The target is a bacterial thioredoxin-dependent peroxiredoxin, an enzyme that reduces peroxides.

Target sequence: MTSTQRSPTTGDQAPDFTLPAILDQNKTEGAFRLFDTLNKLNSGGVVLFFYPKDNTPGCTIEAIEFTENLEAFAKAGVMIIGISPDPIKMHHKFIDKQSLQVILVSDEEKTALEAYSVWVEKSMFGRKYMGVERSTFLINSKGTIAKAWRKVKVKGHVDEVLEAALAINV

The binder is a helical miniprotein of 67 residues, starting from this sequence: SRSKILEAIVILAKKGLKKAKFMYKVKDVLDKNGASKELIKEVMRVVMKMNGKYDKEYIEKIKKILQ

The predicted pose of the binder on its target:
Amino acid sequence: MTSTQRSPTTGDQAPDFTLPAILDQNKTEGAFRLFDTLNKLNSGGVVLFFYPKDNTPGCTIEAIEFTENLEAFAKAGVMIIGISPDPIKMHHKFIDKQSLQVILVSDEEKTALEAYSVWVEKSMFGRKYMGVERSTFLINSKGTIAKAWRKVKVKGHVDEVLEAALAINV
Amino acid sequence: SRSKILEAIVILAKKGLKKAKFMYKVKDVLDKNGASKELIKEVMRVVMKMNGKYDKEYIEKIKKILQ
């Protein structure tokens, strides 16, 4: 019997994962497990933002805007986690260069990217390649996806995510 | 103190803030004035519907919640 797995969406249980990350502002390296973090929360949640590549223009703007709004997200009880296929070494450079304060998870093997259906086939000038479809998930403390954004355009996006985060228990 | 909360919300609604910023500032007012989690939830339900804009009917709903 084959199972079919559709793209995770609002109302689904968020796929769990354990991946290398830079965990705090002291740049402590360690394993980030999504459900360990969620289990420590009584209310609120986690934002996962999937982006293609460190230190590219759109990804930089997005990560800086999340950093600039961390106090507001914290007021909602929501932690911000960025995920890309870049190695940890590149995440260190990204944090240093852009003064980021979000947690960054490294998914070189694409396990979380595939579980969230954000590692997709792209086509440019007739050439096909695999890449990250910019996407964001707001996950409540029970592990349910409260809201999903796929094919994200960066302009105005962090405000939309903050609106949803402020409403997570409403 | 609850009249203080209502007055602040009215002032914020008239500033023309973006929805997220309006919501954030209202939540901050509620927190700083010691509002319970239940009161915050009730007020924020109305605040989300206001879209950062002053509206007499929504303000009256908030006033009743704050009583």

The site on the target is mostly helical. One stretch supplies Asn69, Glu71, Ala72 and Lys75, and another supplies Asp159, Leu162, Glu163, Leu166 and Ala167, followed by Asn169 and Val170 in the terminal loop. All structures and binding effects described here are predicted by computation; none is measured.

Each step makes one or more substitutions in the template, meaning the best binder up to that point, and is judged against it.

## Step 1: position 18

Problem: Binder Lys18, in the loop before helix 2, forms a salt bridge with target Asp159. Does K18S impair predicted binding?

Solution: No, it improves it, and K18S enters the template. Ser18 only grazes Asp159, so the contacts do not explain the gain. A short polar side chain may simply suit this loop better than a long, flexible one.

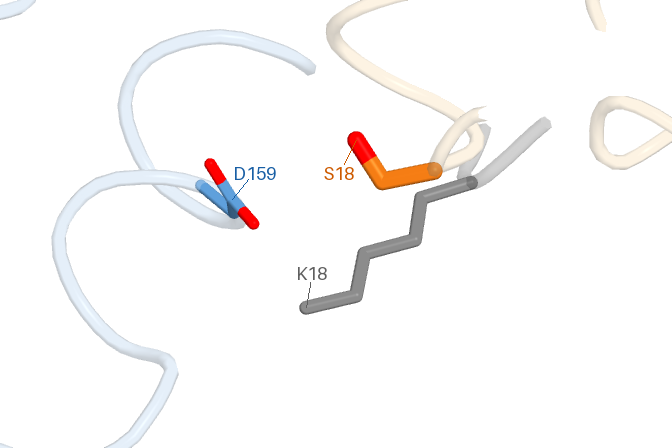
K18S beside target Asp159, with the old side chain gray, the new one orange and target residues blue. Throughout, dashed lines are the polar contacts of just the one model drawn; some don't hold up in repeat predictions, and the text doesn't count them.

## Step 2: position 20

Problem: Binder Ala20, in helix 2, rests against target Asp159 and Leu162. Suppose someone swaps in A20R. Would that be an upgrade for predicted binding?

Solution: No, a large downgrade. The variant has no reliably modelled placement on the target. Arginine could in principle pair with the nearby acids, but it probably cannot fit where a methyl group sits so close to the target helix.

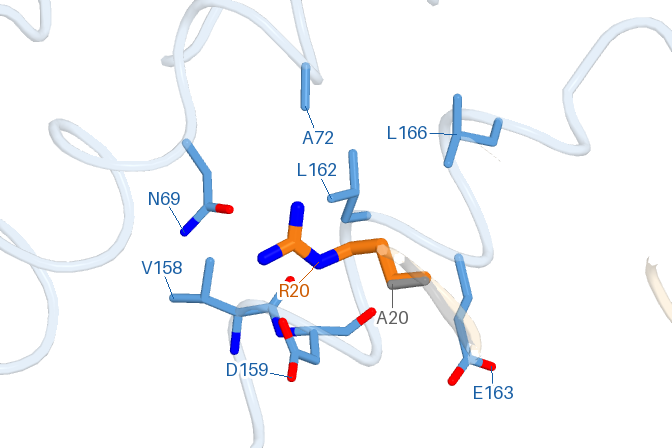
A20R laid onto the template's pose, among target residues including Asp159, Leu162 and Glu163.

## Step 3: position 24

Problem: Binder Tyr24, in helix 2, lies against target Ala72 and Lys75. If you try Y24L, what outcome for binding would you anticipate?

Solution: Essentially no predicted change, so the template keeps tyrosine. Leu24 retains both partners and also reaches target Leu166. Its hydrocarbon side chain apparently stands in for the ring here, without any net advantage.

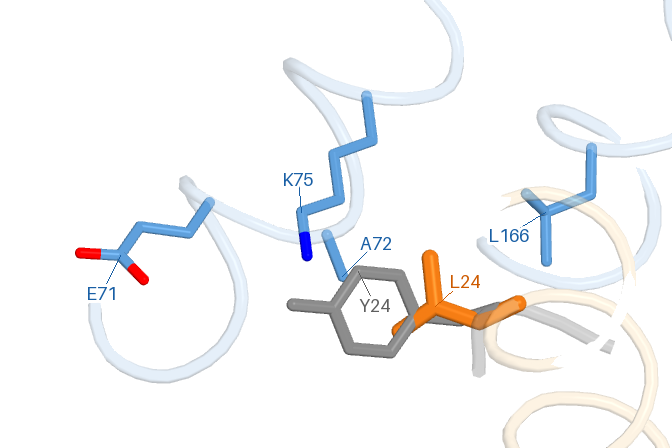
Y24L with target Glu71, Ala72, Lys75 and Leu166.

## Step 4: positions 19 and 20

Problem: Binder Lys19 leans on target Glu163, and its neighbor Ala20 meets target Asp159 and Leu162. Will the target be bound less tightly after K19Y/A20H?

Solution: Yes, far less tightly in the prediction, which yields no dependable complex. Histidine may crowd position 20, as arginine seems to, while tyrosine removes a positive charge beside an acidic surface. Neither substitution can be blamed separately.

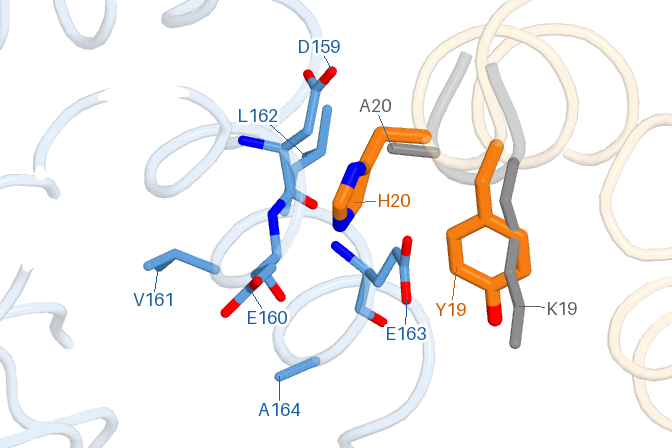
K19Y/A20H laid onto the template's pose, beside target Asp159, Leu162, Glu163 and their neighbors.

## Step 5: position 23

Problem: Binder Met23, in helix 2, contacts target Glu163 and Leu166. Does M23Y impair predicted binding?

Solution: Yes, severely, and how the variant would dock is uncertain. Methionine can bend to follow the surface around Leu166, whereas a rigid, wider ring probably holds the helices apart.

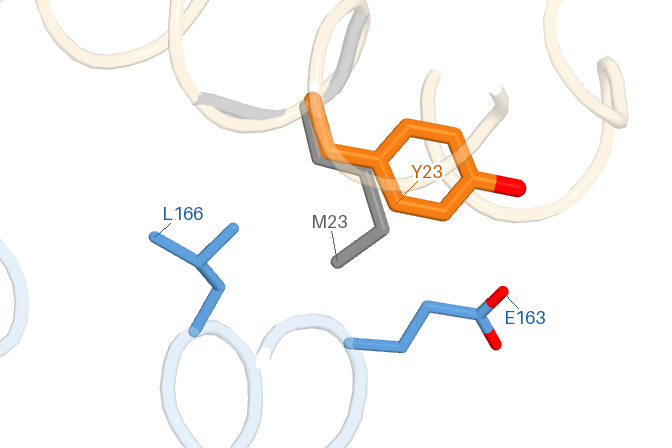
M23Y laid onto the template's pose, with target Glu163 and Leu166.

## Step 6: position 29

Problem: Binder Val29, in helix 2, has no consistent contact with the target. Suppose V29L is swapped in. Would that be an upgrade for predicted binding?

Solution: Yes, an upgrade, and V29L is carried forward. Leu29 also stays off the target, but the interface changes elsewhere: binder Ser18 gains a hydrogen bond to target Asp159, while binder Lys19 forms a salt bridge with target Glu163 and binder Ala20 touches that same glutamate. Leucine favors helices more than valine does, so it may steady helix 2 or adjust its seating.

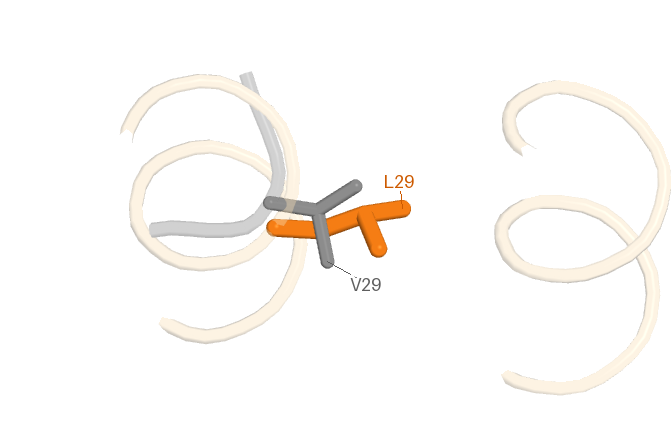
V29L, with no target residue near enough to be drawn.

## Step 7: positions 21 and 48

Problem: Binder Lys21 forms a salt bridge with target Asp159. Binder Met48, in helix 3, lies against target Ala167 and Val170. If you try K21N/M48L, what would you expect for binding?

Solution: A steep predicted decline. Asn21 has no lasting target contact, Leu48 touches Ala167 but not Val170, and the hydrogen bond from binder Ser18 to Asp159 disappears. Weakening both ends of the interface could explain the drop, though each substitution's share is unknown.

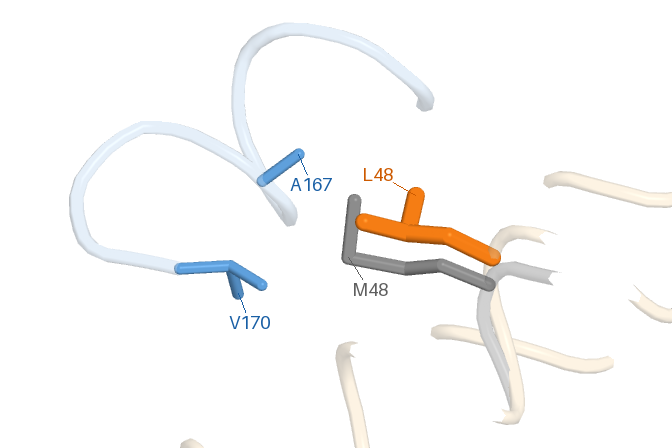
The M48L substitution of this pair, with target Ala167 and Val170.

## Step 8: position 48

Problem: Binder Met48 covers the nonpolar side chains of target Ala167 and Val170. Will the target be bound less tightly after M48H?

Solution: Yes, it is predicted to be bound much less tightly, with no trustworthy docking. Histidine's polar ring is probably a poor match for a patch whose side chains offer it no hydrogen bonds.

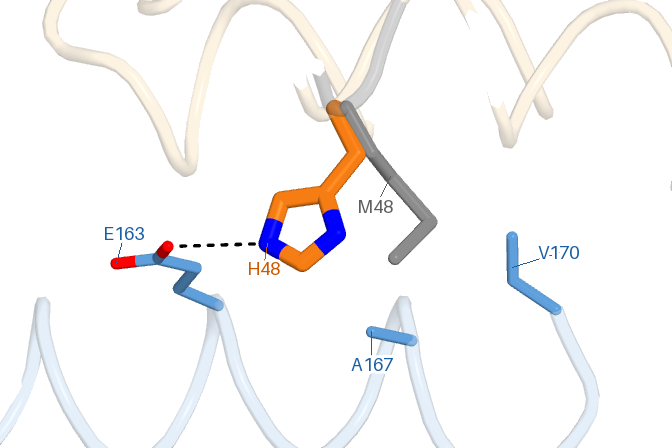
M48H with target Glu163, Ala167 and Val170.

## Step 9: position 48

Problem: Does M48Y, which puts a larger aromatic residue where binder Met48 meets target Ala167 and Val170, impair predicted binding?

Solution: Yes, heavily. Again no convincing arrangement of the complex emerges. Tyrosine has plenty of nonpolar surface, so the likely trouble is the bulk and flat shape of its ring.

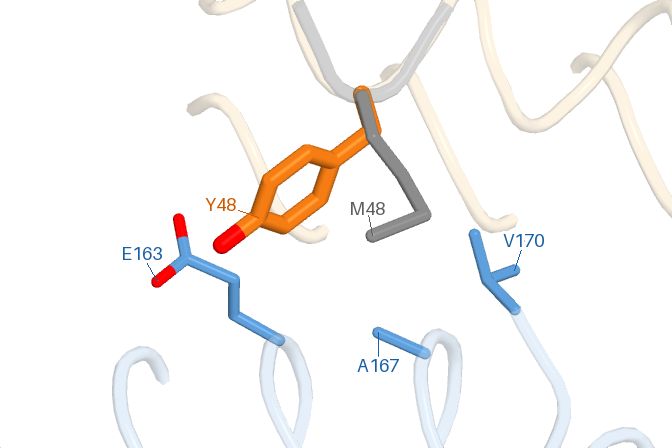
M48Y with target Glu163, Ala167 and Val170.

## Step 10: position 48

Problem: Suppose M48N places a small amide where binder Met48 touches target Ala167 and Val170. Would that be an upgrade for predicted binding?

Solution: No, a major downgrade. Asn48 hardly reaches Ala167, and binder Lys41 now contacts Val170. Farther off, binder Ser18 and Lys21 lose their hydrogen bond and salt bridge to target Asp159, and binder Lys19 loses its salt bridge to target Glu163. This suggests that nonpolar contact at position 48 helps position the whole binder.

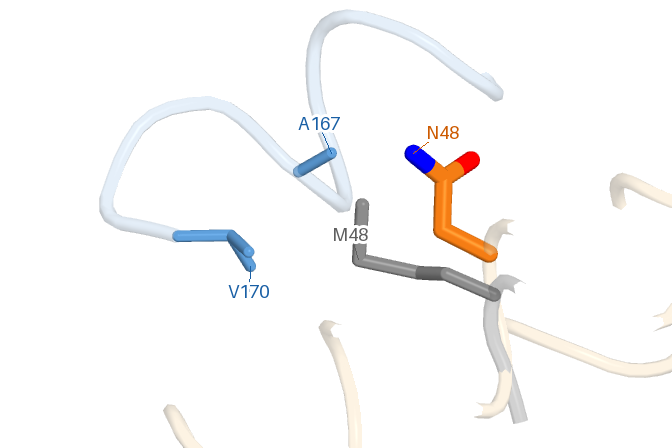
M48N with target Ala167 and Val170.

## Step 11: position 24

Problem: Binder Tyr24 spans target Ala72 and Lys75. If you try Y24V, what outcome for binding would you anticipate?

Solution: A large predicted decline. Val24 touches target Ala72 and Leu162 but misses Lys75. Binder Ser18 loses its hydrogen bond, binder Lys19 its salt bridge, and binder Ala20 its contact with target Glu163. Valine is shorter than tyrosine or leucine, and helix 2 may shift to make up the difference.

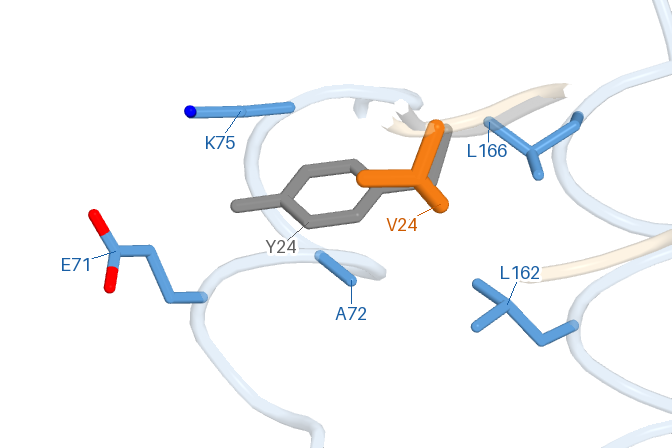
Y24V with target Glu71, Ala72, Lys75, Leu162 and Leu166.

## Step 12: position 24

Problem: Y24R replaces the binder ring that lies against target Ala72 and Lys75 with a long, charged side chain. Will the target be bound less tightly?

Solution: Yes, far less tightly by prediction, and the binder's placement becomes unreliable. Length alone seems insufficient: arginine would bring a positive charge next to Lys75, at a spot that appears to prefer nonpolar cover.

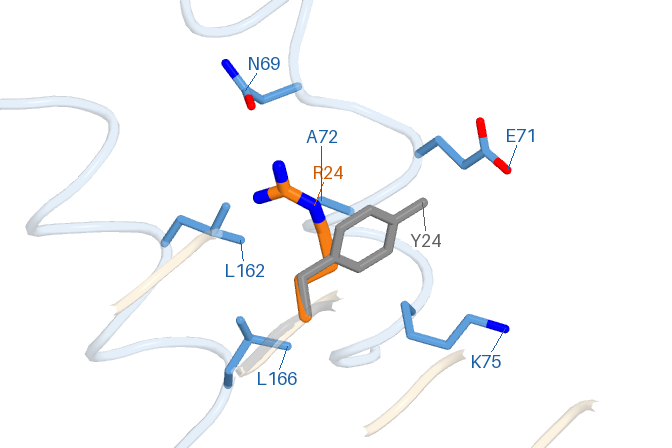
Y24R laid onto the template's pose, among target residues including Ala72, Lys75 and Leu166.

## Step 13: positions 31 and 48

Problem: Binder Asp31, in helix 2, forms a salt bridge with target Lys75, and binder Met48 contacts target Ala167 and Val170. Does D31E/M48R impair predicted binding?

Solution: Yes, greatly, leaving no credible model of the complex. Glutamate preserves the charge at position 31, so arginine on the nonpolar patch is the more natural suspect. Neither substitution is tested alone, however.

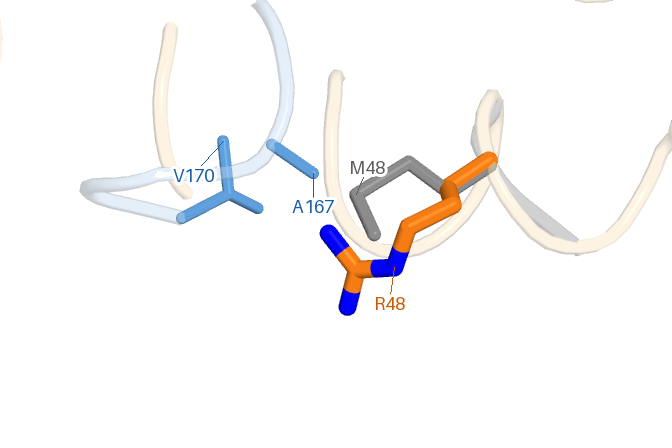
The M48R substitution of this pair laid onto the template's pose, with target Ala167 and Val170.

## Step 14: position 24

Problem: The template now carries Leu29, and its Tyr24 still contacts target Ala72 and Lys75. Suppose Y24L is swapped into this version. Would that be an upgrade for predicted binding?

Solution: No, a downgrade. Leu24 touches target Ala72, Lys75 and Leu166, as in step 3. This time, though, binder Ser18 loses its hydrogen bond to target Asp159, and binder Ala20 parts from Asp159 and Glu163. The seating that comes with V29L seems to depend on tyrosine, so a substitution that is neutral in one template can be costly in another.

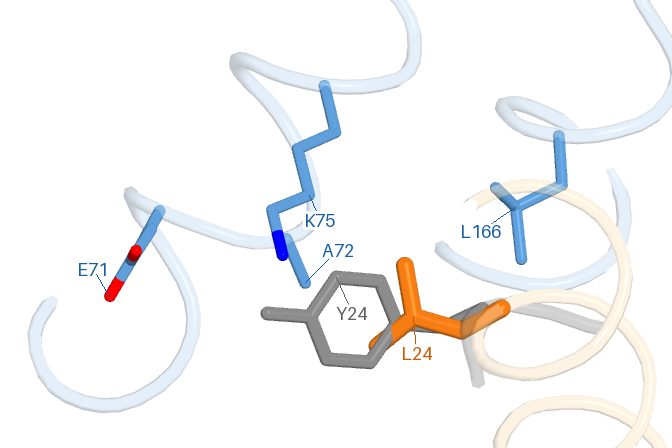
Y24L in the Leu29 template, with target Glu71, Ala72, Lys75 and Leu166.

## Step 15: position 31

Problem: Binder Asp31 pairs its negative charge with target Lys75. If you try D31Q, what would you expect for binding?

Solution: A sharp predicted decline. Gln31 only brushes Lys75. A neutral amide cannot form a salt bridge, and this isolated change suggests that the charge pair matters a good deal.

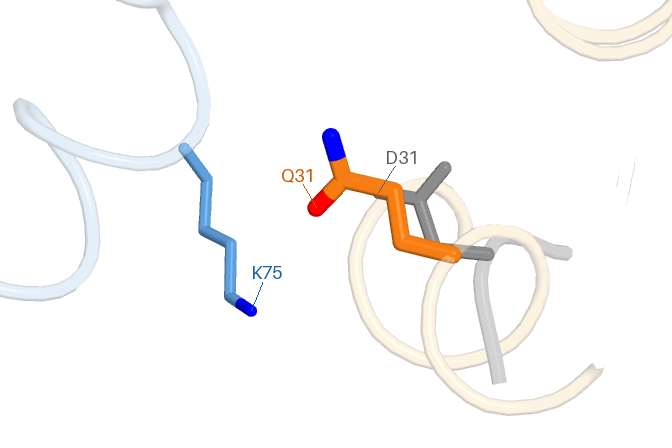
D31Q with target Lys75.

## Step 16: positions 27 and 48

Problem: Binder Lys27, in helix 2, lies against target Lys75, while binder Met48 meets target Ala167 and Val170. Will the target be bound less tightly after K27M/M48I?

Solution: No, it is predicted to be bound more tightly, and both substitutions join the template. Met27 keeps the Lys75 contact and adds target Leu166, while Ile48 touches only Val170. Methionine plausibly relieves repulsion between the lysines and extends the nonpolar contact, and isoleucine keeps Val170 covered. The credit cannot be divided between them.

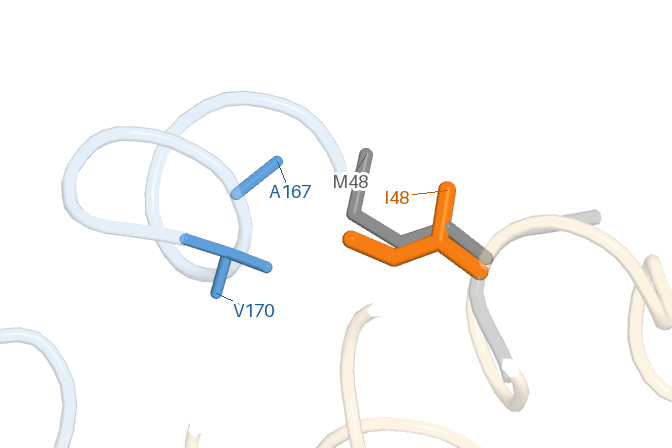
The M48I substitution of this pair, with target Ala167 and Val170.

## Step 17: position 3

Problem: Binder Ser3, in helix 1, makes no sustained contact with the target. Does S3K impair predicted binding?

Solution: No, it is left about the same, and the template keeps serine. Lys3 also stays clear of the target, so its charge probably has little bearing on the interface.

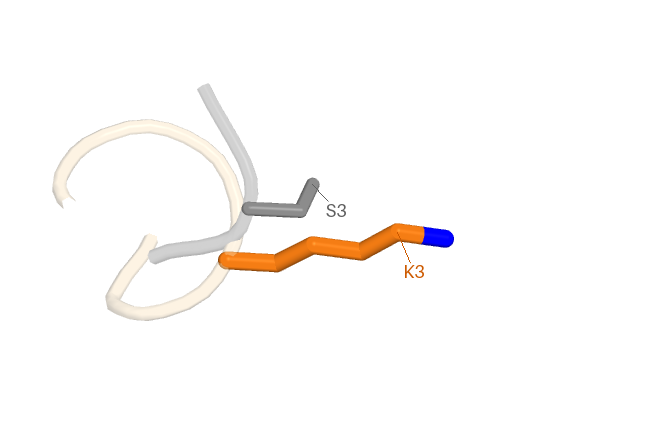
S3K, with no target residue near enough to be drawn.

## What the target wants from a binder

The best design carries K18S/K27M/V29L/M48I. It is predicted to bind far better than the starting design, with a confidently modelled interface.

Final sequence: SRSKILEAIVILAKKGLSKAKFMYKVMDLLDKNGASKELIKEVMRVVIKMNGKYDKEYIEKIKKILQ

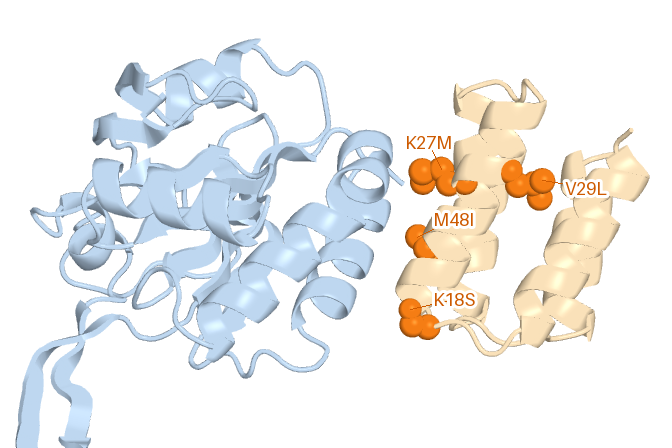
The final complex, with the target pale blue, the binder pale orange and side chains that differ from the start as orange spheres.

The predictions favor a nonpolar center flanked by complementary charges, presented mostly by binder helix 2. In the center, they favor tiny Ala20 against target Asp159, Leu162 and Glu163, flexible Met23 and Met27 over target Leu166, and Tyr24 across target Ala72 and Lys75.

On one flank, target Asp159 and Glu163 take a hydrogen bond from binder Ser18 and salt bridges from binder Lys21 and Lys19. On the other, target Lys75 pairs with acidic binder Asp28 and Asp31. From helix 3, binder Met44, Arg45 and Ile48 gather around target Val170, with position 48 best served by methionine or, alongside Met27, isoleucine. Binder Leu29 appears to help indirectly.

The predictions argue against bulk at binder position 20, tyrosine at 23, short or positively charged residues at 24, loss of the negative charge at 31, and polar or aromatic side chains at 48.